# Designing a minibinder against RuvC

The target is the crossover junction endodeoxyribonuclease RuvC from Alphaproteobacteria.

Target sequence: MLVLGLDPGLNNTGWGLIRVSGSALSHVDNGVIKISNKNTLPERLSLIYQSLLKIVESYSPNSAAVEEVFLNKNPNSTLKLGQARGISLLVPANYGIPVSEYSSTKIKKSLVGKGHAEKEQVRVMVKHLLPGCIINGYDAADALAVAICHSHYSTSATNLSINLKANK

Starting binder sequence: QEFDFARLVANEEAFRRFARRKVRAKYRDRGAPVSEAEPYVDFYIENPEIFLHFYRAYLAQRRARRAARRRRQ

Backbone model:
């Protein structure tokens, strides 16, 4: 099962692919979609769209996971981030790929066991949980963290379904 | 059978040996260079609660594998 993790960003959108086989995780690929601020917002959204389209068509992921946006002090930059994030939801959805969303707190808790962890601690755990992978930047590491988080919740949901059936 | 994490962490040398063994096993299983494991051992010594989170997940995976094998046999 292939899981696509996405870390939407105004200038950089991180992406990461992992294979999940039972409880085993393996790295497939990762990268960063770099978006020049020289381009207009519609042009930047189109570039994100086209790049994500190529990734989804190349790998055919079975599910996608996207980090939730947290509001900051700058309403204009929050709005633009939300628009860019919308593309990250839209592209997998157009291919019938299930999309899940995870808060920064939930991702941190899943990777390092606490919700108030530093991003660097999460990135260390990504490298540890995917040994031998070459990660192409901080945004790609963050996207892999989203994918790993999703794999943990998918396994838990399966176990819960089994337990409910047994207790019937 | 229950892992006594508090006792393990109280002895840094024992904890370091235990953590090193587990991290190196992960690297071997994935075909990654085991020589690259040491920074993660140091990371766990500095962050024992993160190691506990990692190790609890590892134990849960092993329990699931054992259960699946018993059903096949």
């Amino acid at each position: 099962m292939l899981v696509l993790g996405l870390d939407p960003g105004l200038n950089n959108t991180g992406w990461g692919l992992i294979r999940v086989s039972g409880s085993a995780l393996s790295h497939v690929d990762n990268g960063v979609i770099k978006i020049s601020n020289k381009n207009t917002l519609p042009e930047r959204l189109s570039l994100i769209y086209q790049s994500l389209l190529k990734i989804v068509e190349s790998y055919s992921p079975n599910s996608a996971a996207v980090e939730e946006v947290f509001l900051n002090k700058n309403p204009n930059s929050t709005l633009k981030l939300g628009q860019a994030r919308g593309i990250s939801l839209l592209v997998p959805a157009n291919y019938g790929i299930p999309v899940s969303e995870y808060s920064s707190t939930k991702i941190k808790k899943s990777l390092v066991g606490k919700g108030h962890a530093e991003k660097e601690q999460v990135r260390v755990m990504v490298k540890h949980l995917l040994p031998g992978c070459i990660i192409n930047g901080y945004d790609a590491a963050d996207a892999l963290a989203v994918a790993i988080c999703h794999s943990h919740y998918s396994t838990s949901a399966t176990n819960l379904s089994i337990n409910l059936k047994a207790n019937k | 059978q229950e892992f006594d994490f508090a006792r393990l962490v109280a002895n840094e040398e024992a904890f370091r040996r235990f953590a090193r063994r587990k991290v190196r096993a992960k690297y071997r299983d994935r075909g990654a260079p085991v020589s690259e494991a040491e920074p993660y051992v140091d990371f766990y010594i500095e962050n024992p609660e993160i190691f506990l989170h990692f190790y609890r997940a590892y134990l849960a995976q092993r329990r699931a594998r054992r259960a699946a094998r018993r059903r096949r046999q």

Every structure and outcome here is a model's prediction, plausible but never checked by experiment.

## Helix 2 and the central contacts

We begin with K26F, in the binder's second helix, and computed binding goes up sharply. With lysine here, the model cannot place the binder on the target with any certainty. With phenylalanine, it finds a defined arrangement, and the new ring lies against target H128, L129 and P131. These side chains offer a largely nonpolar surface, which probably suits a flat hydrophobic ring better than a flexible, charged chain. We keep K26F, and this becomes the best design so far.

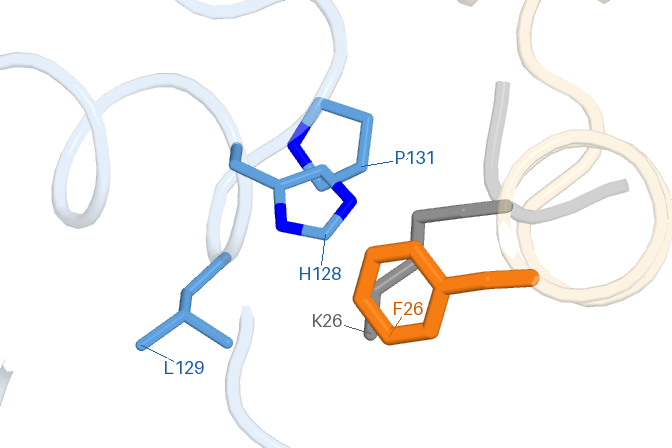
Binder substitution K26F beside target H128, L129 and P131, with the old side chain in gray, the new one in orange and target residues in blue. The close-ups each come from a single predicted structure, whose polar contacts are dashed; the text follows the consensus of the predictions, so the two can differ.

Next comes I50F+H53F, in helix 4, and by the model it is far less likely to bind. In the best design so far, I50 nestles against target V112, Q121 and M125. H53 touches target V112 and G113 and makes a hydrogen bond to the backbone of S110. With the phenylalanines, no reliable placement remains. A ring may crowd the isoleucine's site, and phenylalanine cannot make the histidine's hydrogen bond, but we can't tell which matters more.

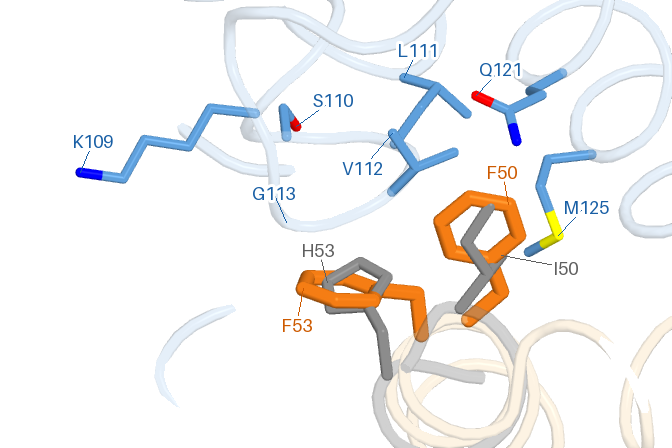
I50F+H53F, with target residues including S110, V112, G113, Q121 and M125.

With Y44L+I50V, computed binding falls steeply. Y44, in helix 3, normally rests against target M125 and H128 and hydrogen-bonds to that histidine. Leucine has neither the ring nor the hydroxyl, and it finds no lasting contact. The binder adopts a different pose, with V50 against target H152 and away from the isoleucine's old partners. Trimming both side chains probably leaves too little to hold the original arrangement.

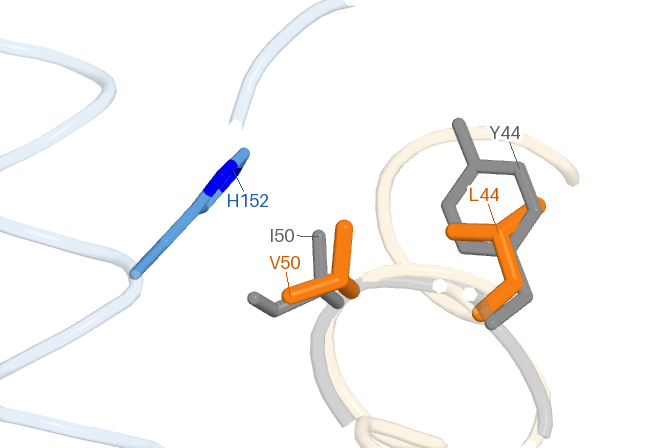
Y44L+I50V near target H152, with the old binder laid onto the new pose.

## The surface around target P131

Now take R30F, which makes the binder much less likely to bind, by the model. R30, in helix 2, touches target P131 and hydrogen-bonds to the backbone of target L25 and L129. With phenylalanine, the model no longer settles on a pose. Those hydrogen bonds are impossible for the ring, though their loss need not be the cause. A broad, rigid side chain may simply fit badly where a slender one could bend into place.

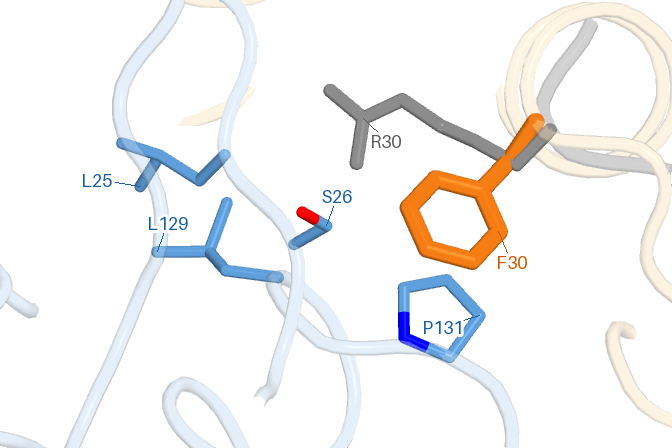
R30F, with target L25, S26, L129 and P131.

The variant F26L+A32P sends computed binding a long way down. F26 lies against target H128, L129 and P131, and A32, in the loop after helix 2, also touches P131. After the substitutions, the binder's position is uncertain. Leucine keeps the hydrophobic character but gives up the flat face, while proline restricts the loop's backbone. Either could disturb this patch.

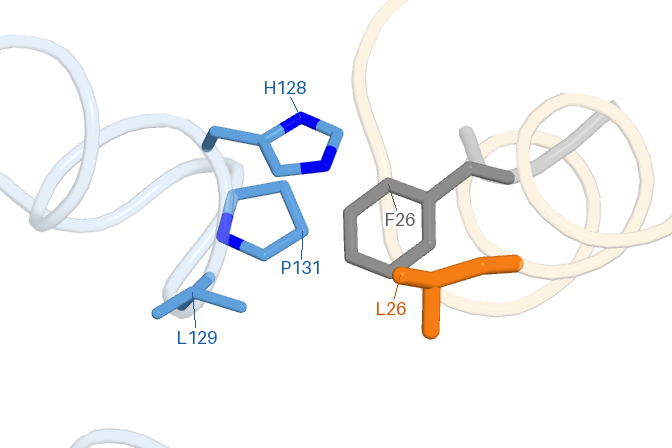
F26L, with target H128, L129 and P131.

For A32M+F54S, the model says binding is far less likely. The small alanine beside target P131 becomes a long methionine, and F54, a helix 4 ring touching target H128, becomes a small polar serine. No dependable pose survives. We may be crowding one spot, emptying another, or both.

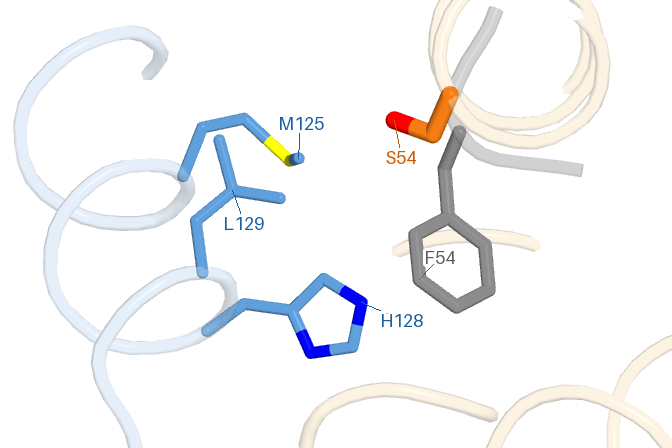
F54S, with target M125, H128 and L129.

## Helix 3 and the interface's edges

What about Y40L on its own? Computed binding drops heavily. The tyrosine, in helix 3, spreads across target V124, K127 and H128, and with leucine the model cannot dock the binder convincingly. Because this is a single substitution, we can pin the loss on position 40. Hydrophobicity alone seems insufficient here, perhaps because leucine lacks the reach and flat surface of a ring.

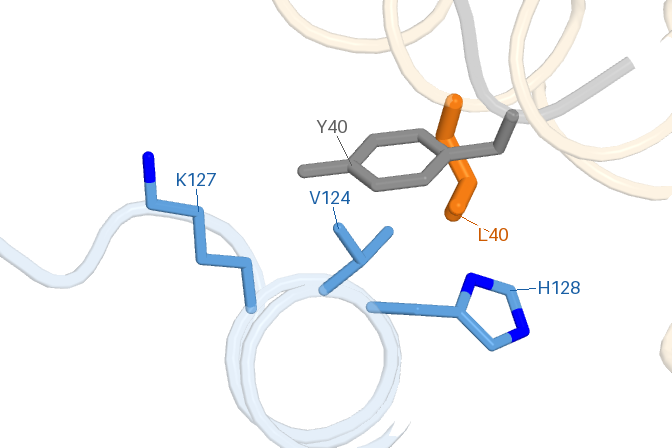
Y40L, with target V124, K127 and H128.

Y40F+E46K leaves computed binding essentially unchanged. Phenylalanine touches the same target residues as tyrosine did, V124, K127 and H128. Binder position 46 has no lasting contact with either charge. Set beside the leucine result, this suggests that the ring matters at position 40 and the hydroxyl is dispensable. With no clear gain, we carry neither substitution forward.

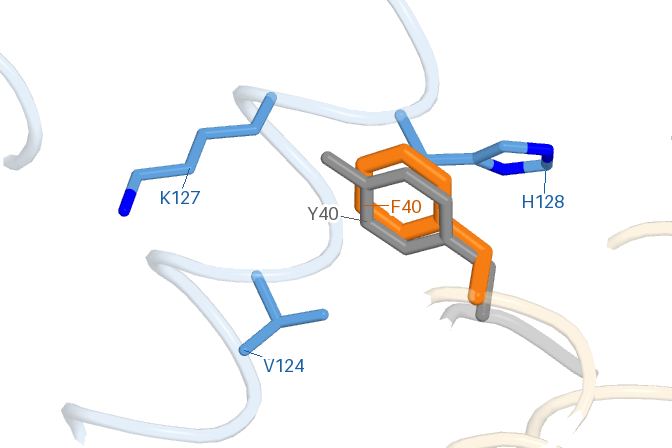
Y40F, with target V124, K127 and H128.

With A64Q, farther along helix 4, the binder is about as likely to bind as before, by the model. Alanine has no persistent contact, whereas glutamine forms hydrogen bonds with target S23, including to its backbone. Why don't they help? Perhaps polar groups on this target loop are just as well satisfied by water. The best design so far still carries only K26F.

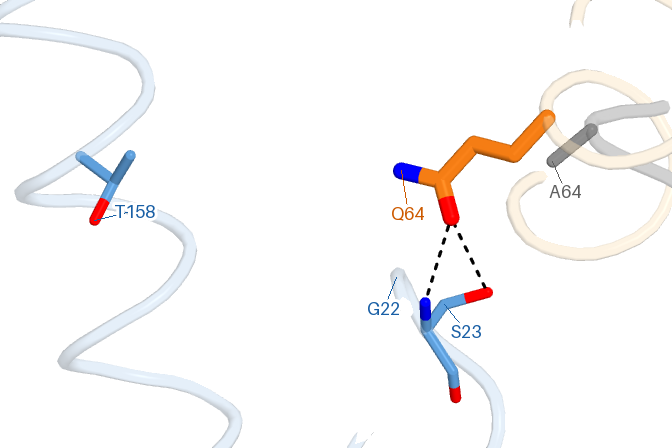
A64Q, with target G22, S23 and T158.

We turn to F26L+Q61R, and computed binding goes down by a wide margin. L26 still reaches target H128 but loses L129 and P131. Binder Y27 also leaves H128, while binder V23 comes into contact with it. In helix 4, R61 keeps the glutamine's contact with target S23 and adds a backbone hydrogen bond. The thinner coverage by helix 2 is a plausible cause, although the arginine's effect is not isolated.

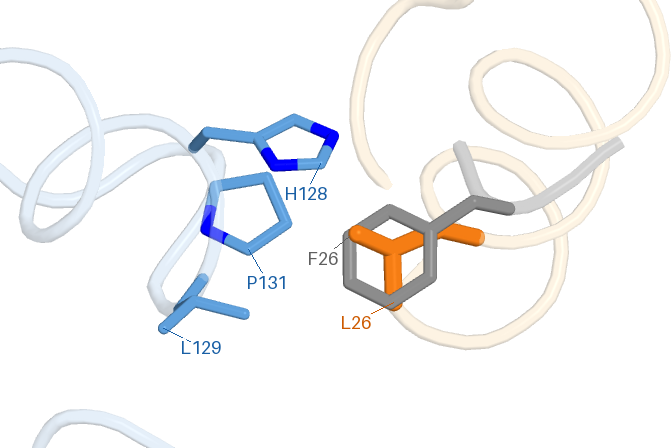
F26L, with target H128, L129 and P131.

## Side chains facing target Q121 to H128

The pair I50F+A60M is much less likely to bind, by the model. I50 starts out against target V112, Q121 and M125, A60 has no stable contact, and the variant has no trustworthy pose. Both variants containing I50F have now gone this way. That suggests the site is too tight for a ring, though each had another substitution alongside.

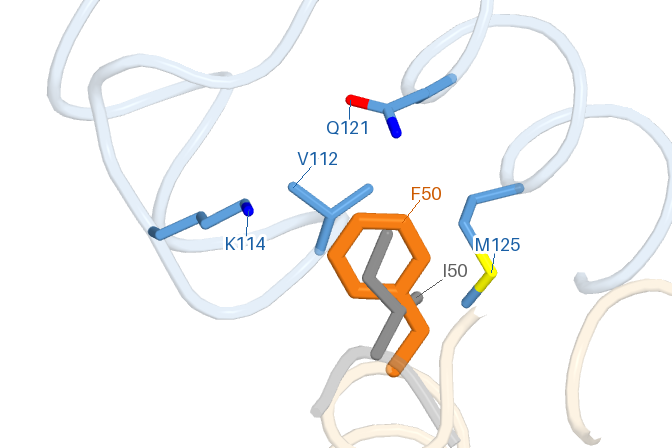
I50F, with target V112, K114, Q121 and M125.

Computed binding plunges with F26L+F43W. F43, in helix 3, sits against target Q121, V124 and M125, and tryptophan asks that surface to accept a larger ring system. Meanwhile, F26 gives up its ring beside target L129 and P131. The model cannot locate the binder reliably. Since F26L also appears in other weakened variants, we can't conclude that tryptophan is at fault.

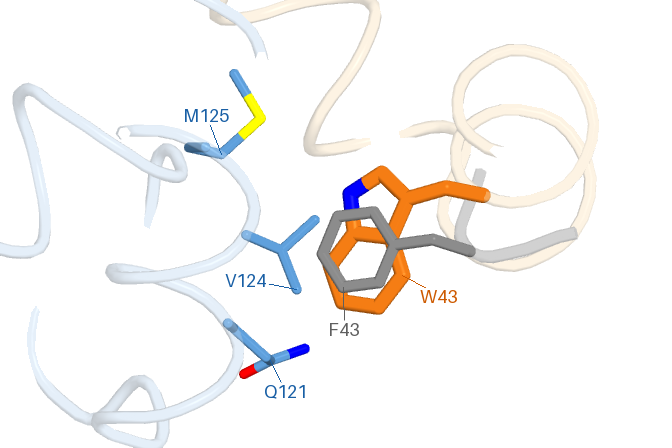
F43W, with target Q121, V124 and M125.

A32M+Y40D also takes computed binding far down. The original contacts, A32 with target P131 and Y40 with target V124, K127 and H128, give way to an unresolved pose. You might expect aspartate to pair with K127, but we see no evidence of that. Losing the ring at position 40 could be enough, as it was with leucine, so the methionine's role remains open.

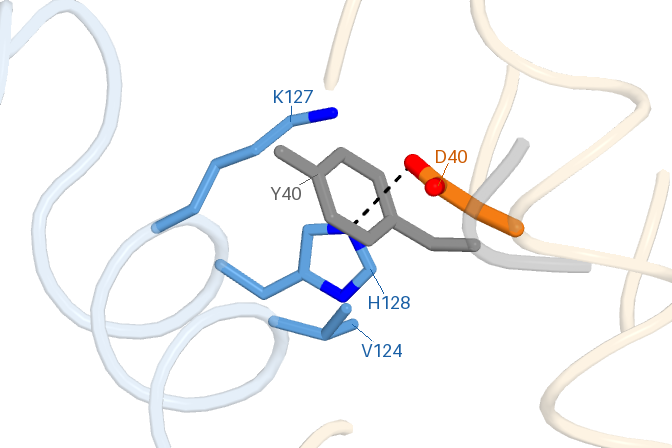
Y40D, with target V124, K127 and H128.

I50M, a seemingly conservative substitution, leaves the binder far less likely to bind, by the model. Methionine still touches target V112 and M125 but loses Q121, and the pose shifts. Binder F26 loses target H128, Y40 loses target K127, and F43 loses target Q121. New contacts from binder V23 to target H128 and binder A60 to target S23 evidently don't compensate. Isoleucine's compact, branched shape seems to seat the whole interface.

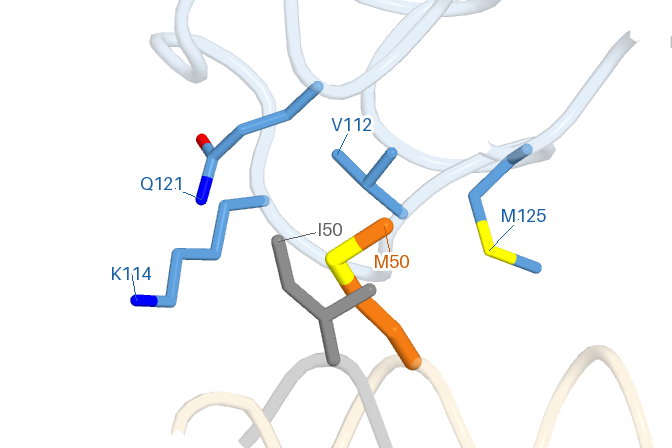
I50M, with target V112, K114, Q121 and M125.

## Helix 4 and its neighboring contacts

With V23S+A57L, computed binding goes up. Binder position 23 only grazes target H128, whether it is valine or serine. At position 57, alanine has no lasting contact, but leucine reaches target L129 and H152. The gain comes even though binder F26 loses target H128 and binder Q61 loses target S23. Leucine filling unused space is the likelier explanation, but the serine may contribute. Both substitutions join K26F in the best design so far.

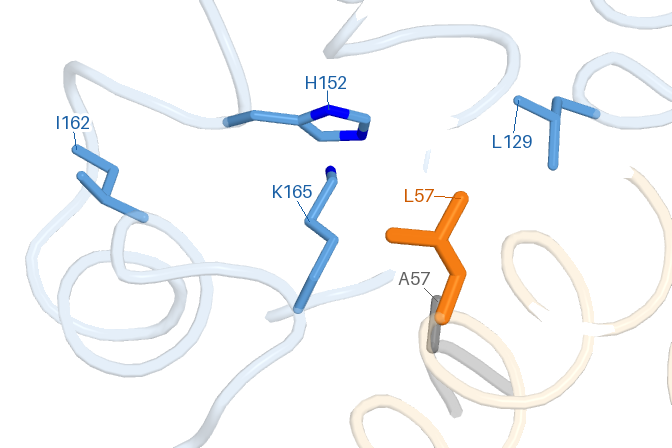
A57L, with target L129, H152, I162 and K165.

From that design we make Y40R+F54Y, and computed binding goes down sharply. R40 touches target H128 and hydrogen-bonds to its backbone, but gives up V124 and K127. Y54 leaves H128 for target L111, M125 and L129, with a hydrogen bond to the L111 backbone. The pose shifts, binder Y27 loses H128, and binder R30 loses its bonds to the backbone of target L25 and L129. The new hydrogen bonds apparently cannot make up for the disturbed fit, and we keep neither substitution.

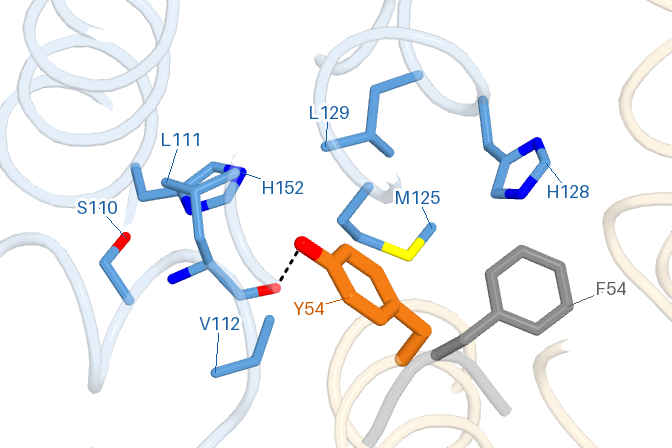
F54Y, with target residues including L111, M125, H128 and L129.

The variant R30L+A60V is more likely to bind, by the model. L30 keeps the contact with target P131 but gives up the arginine's contact with L25 and its backbone hydrogen bonds, so those bonds are not essential in this design. V60 reaches target A157 and T158, where alanine had no steady partner. Leucine may fit beside the proline better than the phenylalanine did, and valine may usefully extend the contact surface. We can't divide the credit, and we keep both.

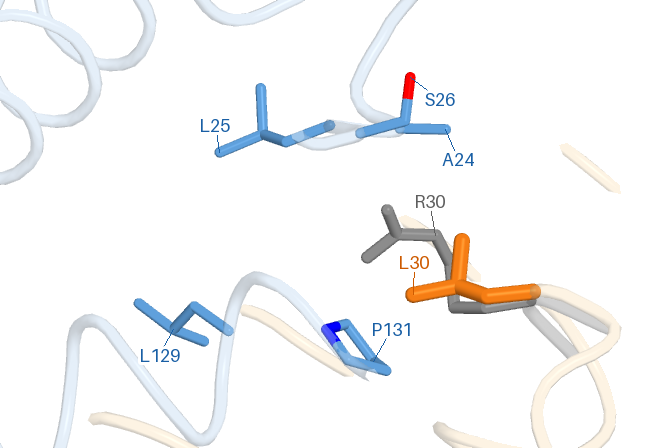
R30L, with target A24, L25, S26, L129 and P131.

## What RuvC wants from a binder

The best design overall is V23S+K26F+R30L+A57L+A60V. Its computed binding is far above that of the start, and the model is confident in its interface.

Final binder sequence: QEFDFARLVANEEAFRRFARRKSRAFYRDLGAPVSEAEPYVDFYIENPEIFLHFYRLYLVQRRARRAARRRRQ

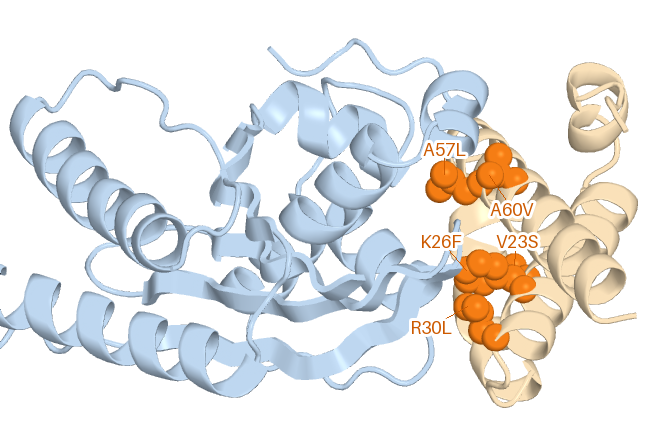
The final complex, with the target in pale blue, the binder in pale orange and side chains that differ from the start as orange spheres.

The predictions favor a mostly hydrophobic, aromatic face covering the target from Q121 to P131. Phenylalanine at binder position 26, against target L129 and P131, has the clearest support, with Y27, L30 and A32 also gathered around that proline. Position 40 wants a ring, tyrosine or phenylalanine, over target V124, K127 and H128. Position 50 prefers isoleucine against target V112, Q121 and M125.

Around these, the final model keeps F43, Y44 and F54 against the same target helix, though none was tested alone. Binder Y44 hydrogen-bonds to target H128, N47 to target Q121 and H53 to the backbone of target S110, while binder E49 forms a salt bridge with target K114. Farther along helix 4, the predictions favor variants with modest aliphatic side chains: L57 against target L129, H152 and I162, and V60 against target A157 and T158.

By the model, avoid removing the rings at 26 and 40, reshaping I50, or putting phenylalanine at 30. And don't rely on extra hydrogen bonds, because here the predictions favor side chains that add close nonpolar contact while preserving the pose.